Minibinder design against a DUF2116 family Zn-ribbon domain-containing protein

The target is a DUF2116 family Zn-ribbon domain-containing protein from a Saprospiraceae bacterium.

Target sequence: METDKRNCKVCDETIHGRRDKQFCSDHCRATYYNNLNSDITTFMRRINYTIRKNRSILCRLNPNGKARVHRMRLVDSGLNFDYYTNVYKTRNGKTYYFCYDQGYLELEDDFFALVVKENYVG

Starting binder: MRKLLARLKRIFWFLDRRLTRLIAYYAKRGDYKRADRVQNTYESQMRIVYRMMKAVEKEIAAEQ

In silico complex, binder last:
């Protein structure tokens, strides 16, 4: 009978025992799932950091709550247009993007209206 | 053409800084009529300079 050689996913040592065993020990199994969970948590933190950075940029550029600025000012400030918390579409077809309580609306000719959501939590 | 583009970029950011500061100045003092007039100037001037920058960038790309 040819014995299937199986290696632990964590330490790469030969696994002995049941065929469904994927780790050589409870330690290696715990290590594997702890690393996987840590990677997911790190990814989620990076996304949230990006959205918080976006909020900070918008807030700085909009001290009076109704600024209108050229797209290049947002780009130069480092705004990441791919990340936001909310999208709000009006009946007139306007699309507002929000990073928490700070948002923007694209206008004609590459200008943006910067807006503040009054009831941010609700 | 690249020297012209660099000059247009300097003009663009000069206008952006000066006009947005002036808008904020009038808005902070409650002079919304002047703030609105400067806002209109800002949008008009930035549109013109940006279009010029894009035209020059297009000419540079066509030379390659």
């Amino acid at each position: 009978m040819e014995t299937d050689k199986r290696n632990c996913k964590v330490c790469d040592e030969t696994i002995h025992g049941r065929r469904d065993k994927q780790f050589c020990s409870d330690h290696c199994r715990a290590t594997y799932y702890n690393n996987l969970n840590s990677d997911i948590t790190t990814f989620m933190r990076r996304i949230n950091y990006t959205i918080r950075k976006n909020r900070s940029i918008l807030c700085r550029l909009n001290p009076n709550g109704k600024a209108r600025v050229h797209r290049m000012r947002l780009v130069d400030s480092g705004l990441n247009f791919d990340y936001y918390t909310n999208v709000y579409k009006t009946r007139n077809g306007k699309t507002y993007y929000f990073c928490y309580d700070q948002g923007y609306l694209e206008l004609e000719d590459d200008f943006f209206a910067l807006v503040v959501k009054e009831n941010y939590v609700g | 053409m690249r020297k012209l583009l660099a000059r247009l970029k300097r003009i663009f950011w000069f206008l952006d800084r000066r006009l947005t500061r002036l808008i904020a100045y009038y808005a902070k003092r409650g002079d919304y009529k002047r703030a609105d007039r400067v806002q209109n100037t800002y949008e008009s001037q930035m549109r013109i300079v940006y279009r010029m920058m894009k035209a020059v960038e297009k000419e540079i790309a066509a030379e390659q």

All structures and binding effects described here are computed, not measured.

1. Annotation for F12I with Q39L: predicted to reduce affinity. In the starting design, binder Phe12 (helix 1) rests against target His70 and Met72, and Gln39 (helix 2) against target Arg68. The mutant cannot be placed reliably, so it is unclear whether the lost ring or the lost amide matters more. The start remains the baseline.

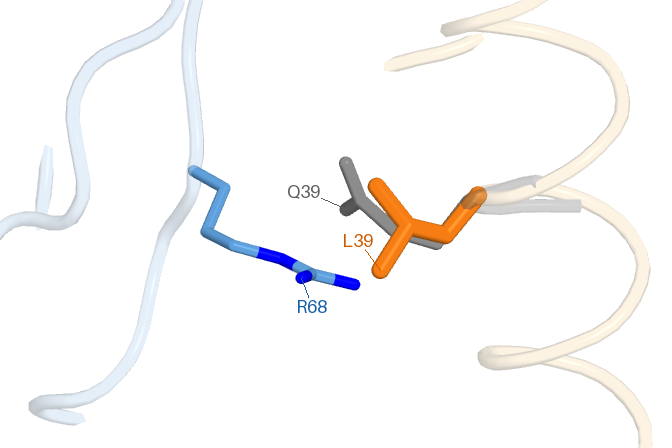
Q39L near target Arg68, overlaid on the baseline pose, with the old side chain gray, the new one orange and target residues blue. Throughout, dashed lines are the polar contacts of just the one model drawn; the text counts only contacts that most of the models share.

2. Seemingly, the Y42F/E43S mutant has lower predicted affinity than the baseline. On helix 2, binder Tyr42 contacts target Val69 and Phe111 and hydrogen-bonds to the His70 backbone, while binder Glu43 touches Phe111 and forms a salt bridge with Arg68. The substitutions remove a hydroxyl and a negative charge, and no dependable binding mode emerges. Neither is kept.

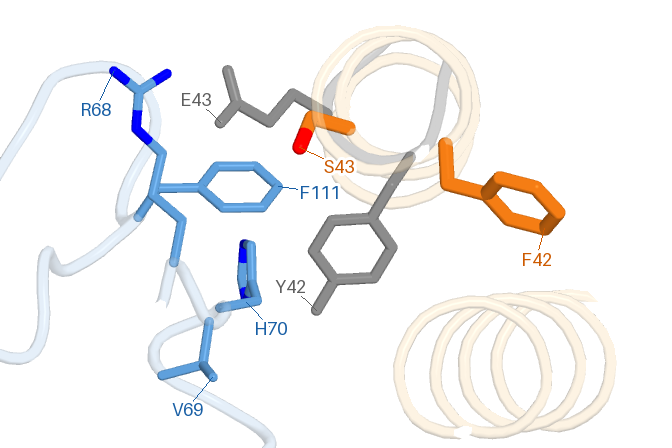
Y42F and E43S with target Arg68, Val69, His70 and Phe111.

3. Introduce A35M, N40D and Y42F and what you get is a large predicted improvement in binding. Binder Asp40 forms a salt bridge with target Arg68, where Asn40 had no lasting contact. Position 35 stays off the target, Phe42 gives up the tyrosine's contacts, and binder Met53 now meets target Met72. The added charge pair is a plausible cause, though not isolated. Since Y42F is tolerated here, suspicion for mutant 2 shifts toward E43S. This becomes the baseline.

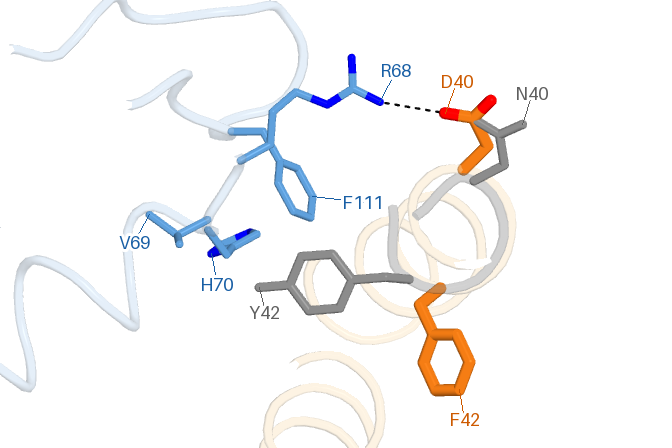
Y42F and N40D with target Arg68, Val69, His70 and Phe111.

4. Annotation for D16E, D40Y and E43K: predicted to reduce affinity sharply. Binder Asp16 pairs with target Arg73, and Asp40 and Glu43 with target Arg68. The mutant lengthens the first acid, removes the second and reverses the third, which would probably repel Arg68. Its position on the target is unresolved, and the baseline stands.

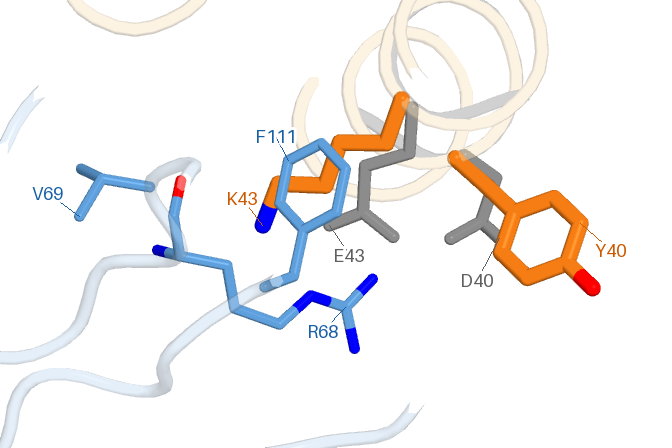
D40Y and E43K overlaid on the baseline pose, with target Arg68, Val69 and Phe111.

5. Seemingly, the R18E/T20Q mutant has higher predicted affinity than the baseline. On helix 1, binder Gln20 lies against target Arg73, replacing the hydrogen bond from Thr20, while position 18 stays out of contact. The gain may arise on helix 2, where binder Arg47 adds a hydrogen bond to the target's Glu108 backbone, and Tyr50 touches target Asp109 and hydrogen-bonds to Asp110. Both substitutions carry forward.

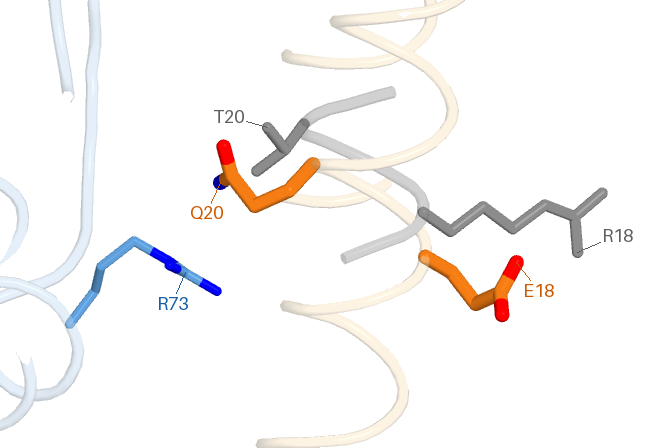
T20Q and R18E with target Arg73.

6. Introduce F12L and R47S and what you get is a steep predicted decline in binding. Binder Leu12 keeps target Met72 but loses His70. Ser47 hydrogen-bonds to target Asp109 but gives up the arginine's salt bridge there and its reach to Glu108 and Phe111. Binder Gln39 also releases target Arg68. The smaller side chains probably cannot span these surfaces, and both are dropped.

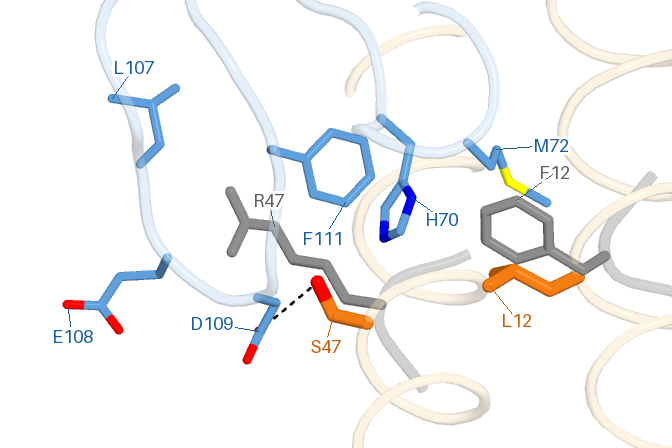
R47S and F12L with target His70, Met72, Glu108, Asp109 and Phe111.

7. Annotation for L19H with R34A: predicted to enhance affinity. Binder His19 only grazes target Arg68, while Leu19 and both residues at 34 lack lasting contacts. Elsewhere, binder Ile23, Ala27 and Met35 settle against target Pro63, as Trp13 leaves target Arg73 and Tyr50 and Met53 leave target Met72. A shift toward the nonpolar proline ring may explain the gain. This is the new baseline.

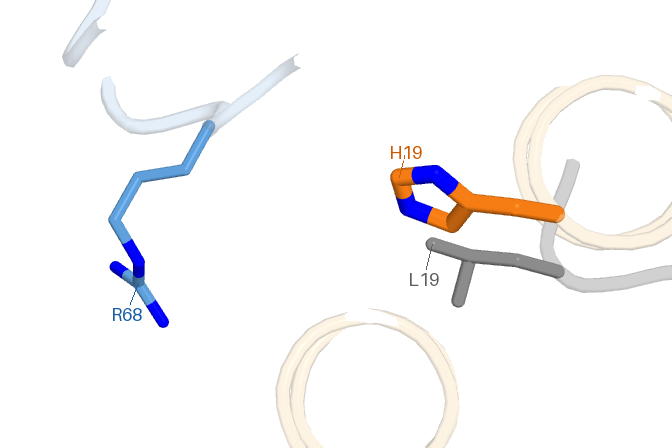
L19H with target Arg68.

8. Seemingly, the W13V/A27V/Y50N mutant has far lower predicted affinity than the baseline. Binder Trp13 covers target Met72 and Asp76, Ala27 meets Pro63, and Tyr50 spans His70, Asp109 and Asp110. Removing the large rings probably costs surface, and valine may crowd the proline, but the modelled complex is too uncertain to tell. None is kept.

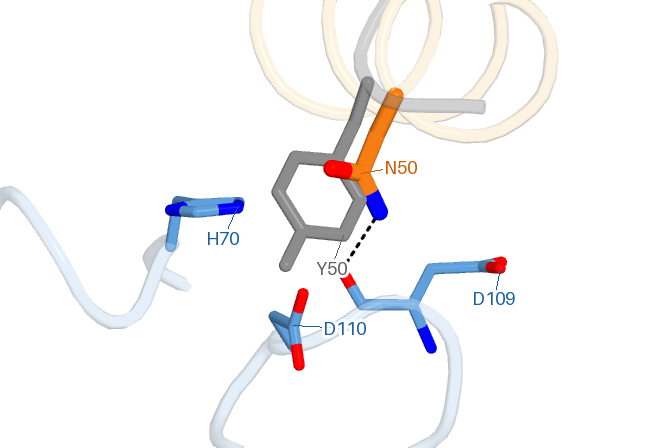
Y50N with target His70, Asp109 and Asp110.

9. Introduce Q39N and Y50F and what you get is a predicted decline in binding. The shorter binder Asn39 still touches target Arg68 but loses the glutamine's hydrogen bond to its backbone. Phe50, lacking a hydroxyl, keeps target His70 and trades Asp109 and Asp110 for Met72. Binder Ile23 and Ala27 also leave target Pro63. New contacts, including a bond from binder Gln20 to the Arg68 backbone, apparently do not compensate, so the baseline holds.

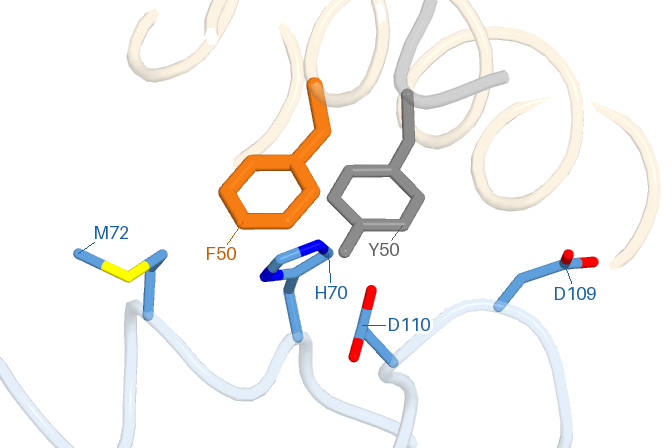
Y50F with target His70, Met72, Asp109 and Asp110.

10. Annotation for D36W with Q39W: predicted to reduce affinity greatly. Binder Asp36 forms a salt bridge with target Lys66, whereas Trp36 merely brushes target Arg68. Trp39 lies against Arg68 without the backbone hydrogen bond, and binder Ile23, Ala27 and Met35 lose target Pro63. Bulk seems a poor replacement for polar partners here, and the mutant is discarded.

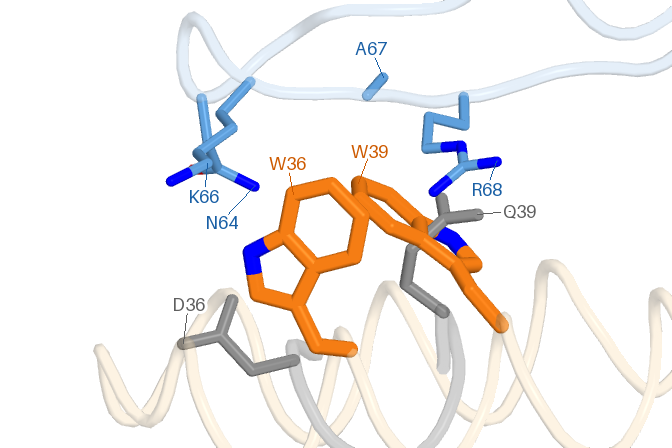
Q39W and D36W with target Asn64, Lys66, Ala67 and Arg68.

11. Seemingly, the R17H/Q20K/M46L mutant has much lower predicted affinity than the baseline. Binder His17 loses the arginine's faint contact with target Arg73. Lys20 still lies against Arg73, and Leu46 still meets target Phe111. Like charges at Lys20 and Arg73 may be the problem, though binder Ile23 and Ala27 also slip off target Pro63. The baseline is unchanged.

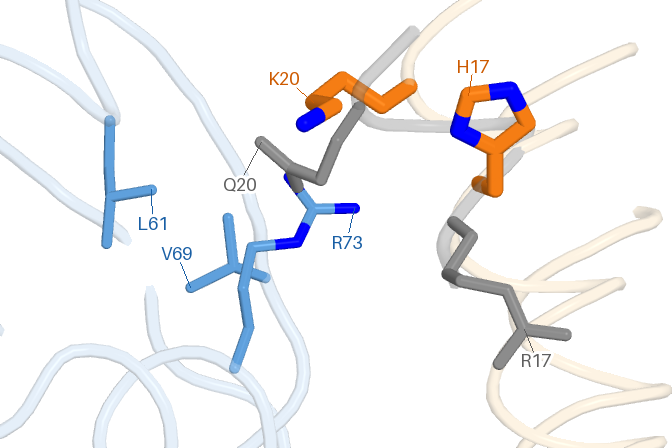
Q20K and R17H with target Leu61, Val69 and Arg73.

12. Introduce D16Q and Y50F and what you get is a large predicted decline in binding. Binder Gln16 lacks the charge for Asp16's salt bridge with target Arg73, and Phe50 lacks the hydroxyl for bonding to target Asp110. No clear pose results. Mutant 9 retains one with Y50F, which hints that Asp16 matters. Both substitutions are dropped.

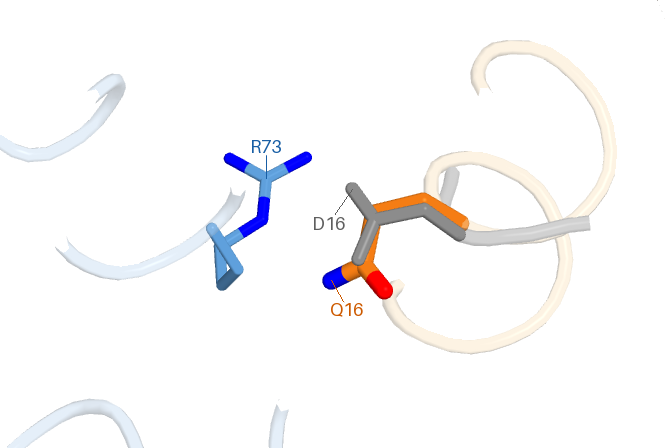
D16Q overlaid on the baseline pose, with target Arg73.

13. Annotation for H19Q with D36E: predicted to reduce affinity. Binder Gln19 skims target Arg68 just as His19 does, and Glu36 keeps the salt bridge with target Lys66 while lying more closely against it. These contacts do not explain the loss. The baseline stays.

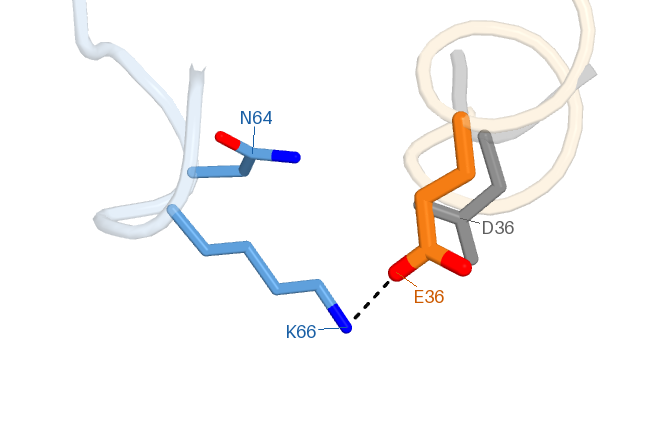
D36E with target Asn64 and Lys66.

14. Seemingly, the Q20V/M46H/Y50L mutant has far lower predicted affinity than the baseline. Binder Gln20 rests on target Arg73, Met46 on Phe111, and Tyr50 on His70, Asp109 and Asp110. Valine and leucine offer less reach, and histidine brings polarity to a hydrophobic contact. Any of these could contribute, since the mutant has no trustworthy placement. It is set aside.

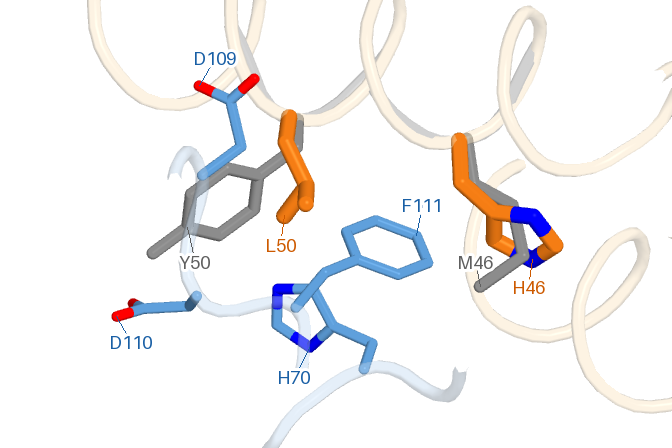
Y50L and M46H overlaid on the baseline pose, with target His70, Asp109, Asp110 and Phe111.

15. Introduce W13F, Q20M and D36N and what you get is a predicted decline in binding. Binder Phe13 keeps target Met72 but loses Asp76, while Met20 preserves contact with target Arg73. Asn36 exchanges the salt bridge with target Lys66 for a hydrogen bond to Asn64. Binder Gln39 gains contacts with target Lys66 and Ala67, but the smaller ring and lost charge may outweigh them. None carries forward.

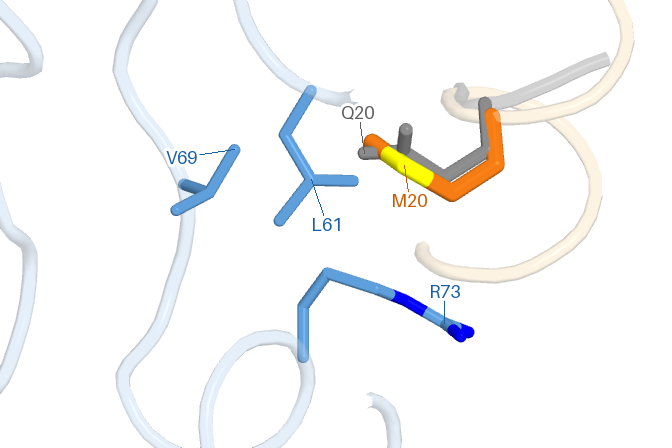
Q20M with target Leu61, Val69 and Arg73.

16. Annotation for R47K with Y50V: predicted to reduce affinity sharply. Binder Lys47 keeps only target Phe111, losing Asp109 and the Glu108 backbone bond, and Val50 keeps only target His70. Binder Lys54 picks up target Asp110, but the salt bridge from Asp40 to target Arg68 disappears. Positive charge alone may not replace arginine's branched hydrogen-bonding tip. The baseline is retained.

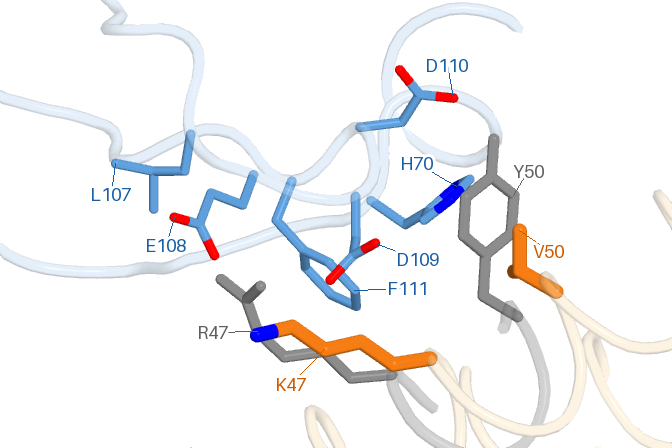
R47K and Y50V with target His70, Glu108, Asp109, Asp110 and Phe111.

The best design is mutant 7, carrying R18E, L19H, T20Q, R34A, A35M, N40D and Y42F. It has a confidently modelled interface and is predicted to bind far better than the start.

Final binder: MRKLLARLKRIFWFLDREHQRLIAYYAKRGDYKAMDRVQDTFESQMRIVYRMMKAVEKEIAAEQ

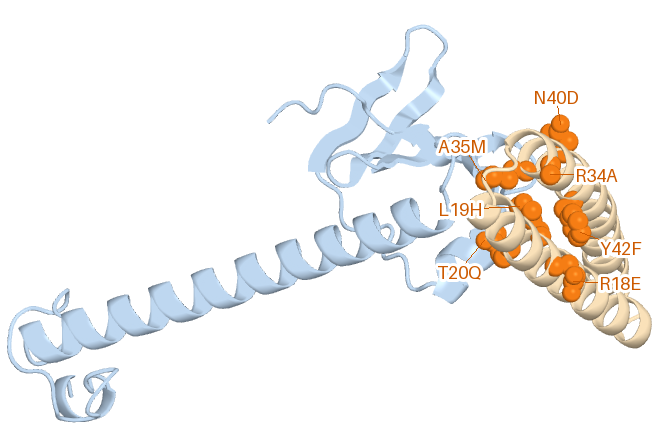
The final complex, with the target pale blue, the binder pale orange and side chains that differ from the start as orange spheres.

The predictions favor a binder that matches this target's charges, although every substitution was tested alongside others, so each preference is an inference. Acids suit the target's basic residues: binder Asp16 for Arg73, Asp36 for Lys66, and Asp40 and Glu43 for Arg68. Arginines at binder positions 47 and 51 suit target Asp109.

Large aromatics are favored around target His70 and Met72: binder Phe12, Trp13 and Tyr50, the last also hydrogen-bonding to target Asp110. Binder Met46 supplies a hydrophobic partner for target Phe111, and Ile23, Ala27 and Met35 do so for Pro63. Glutamine fits at 20, beside target Arg73, and at 39, where it reaches the Arg68 backbone.

The predictions argue against shrinking these aromatics, removing the acids, placing lysine beside the target's arginines, or putting tryptophans at binder positions 36 and 39. Even conservative changes such as R47K, Y50F and D36E appear only in mutants predicted to bind less well.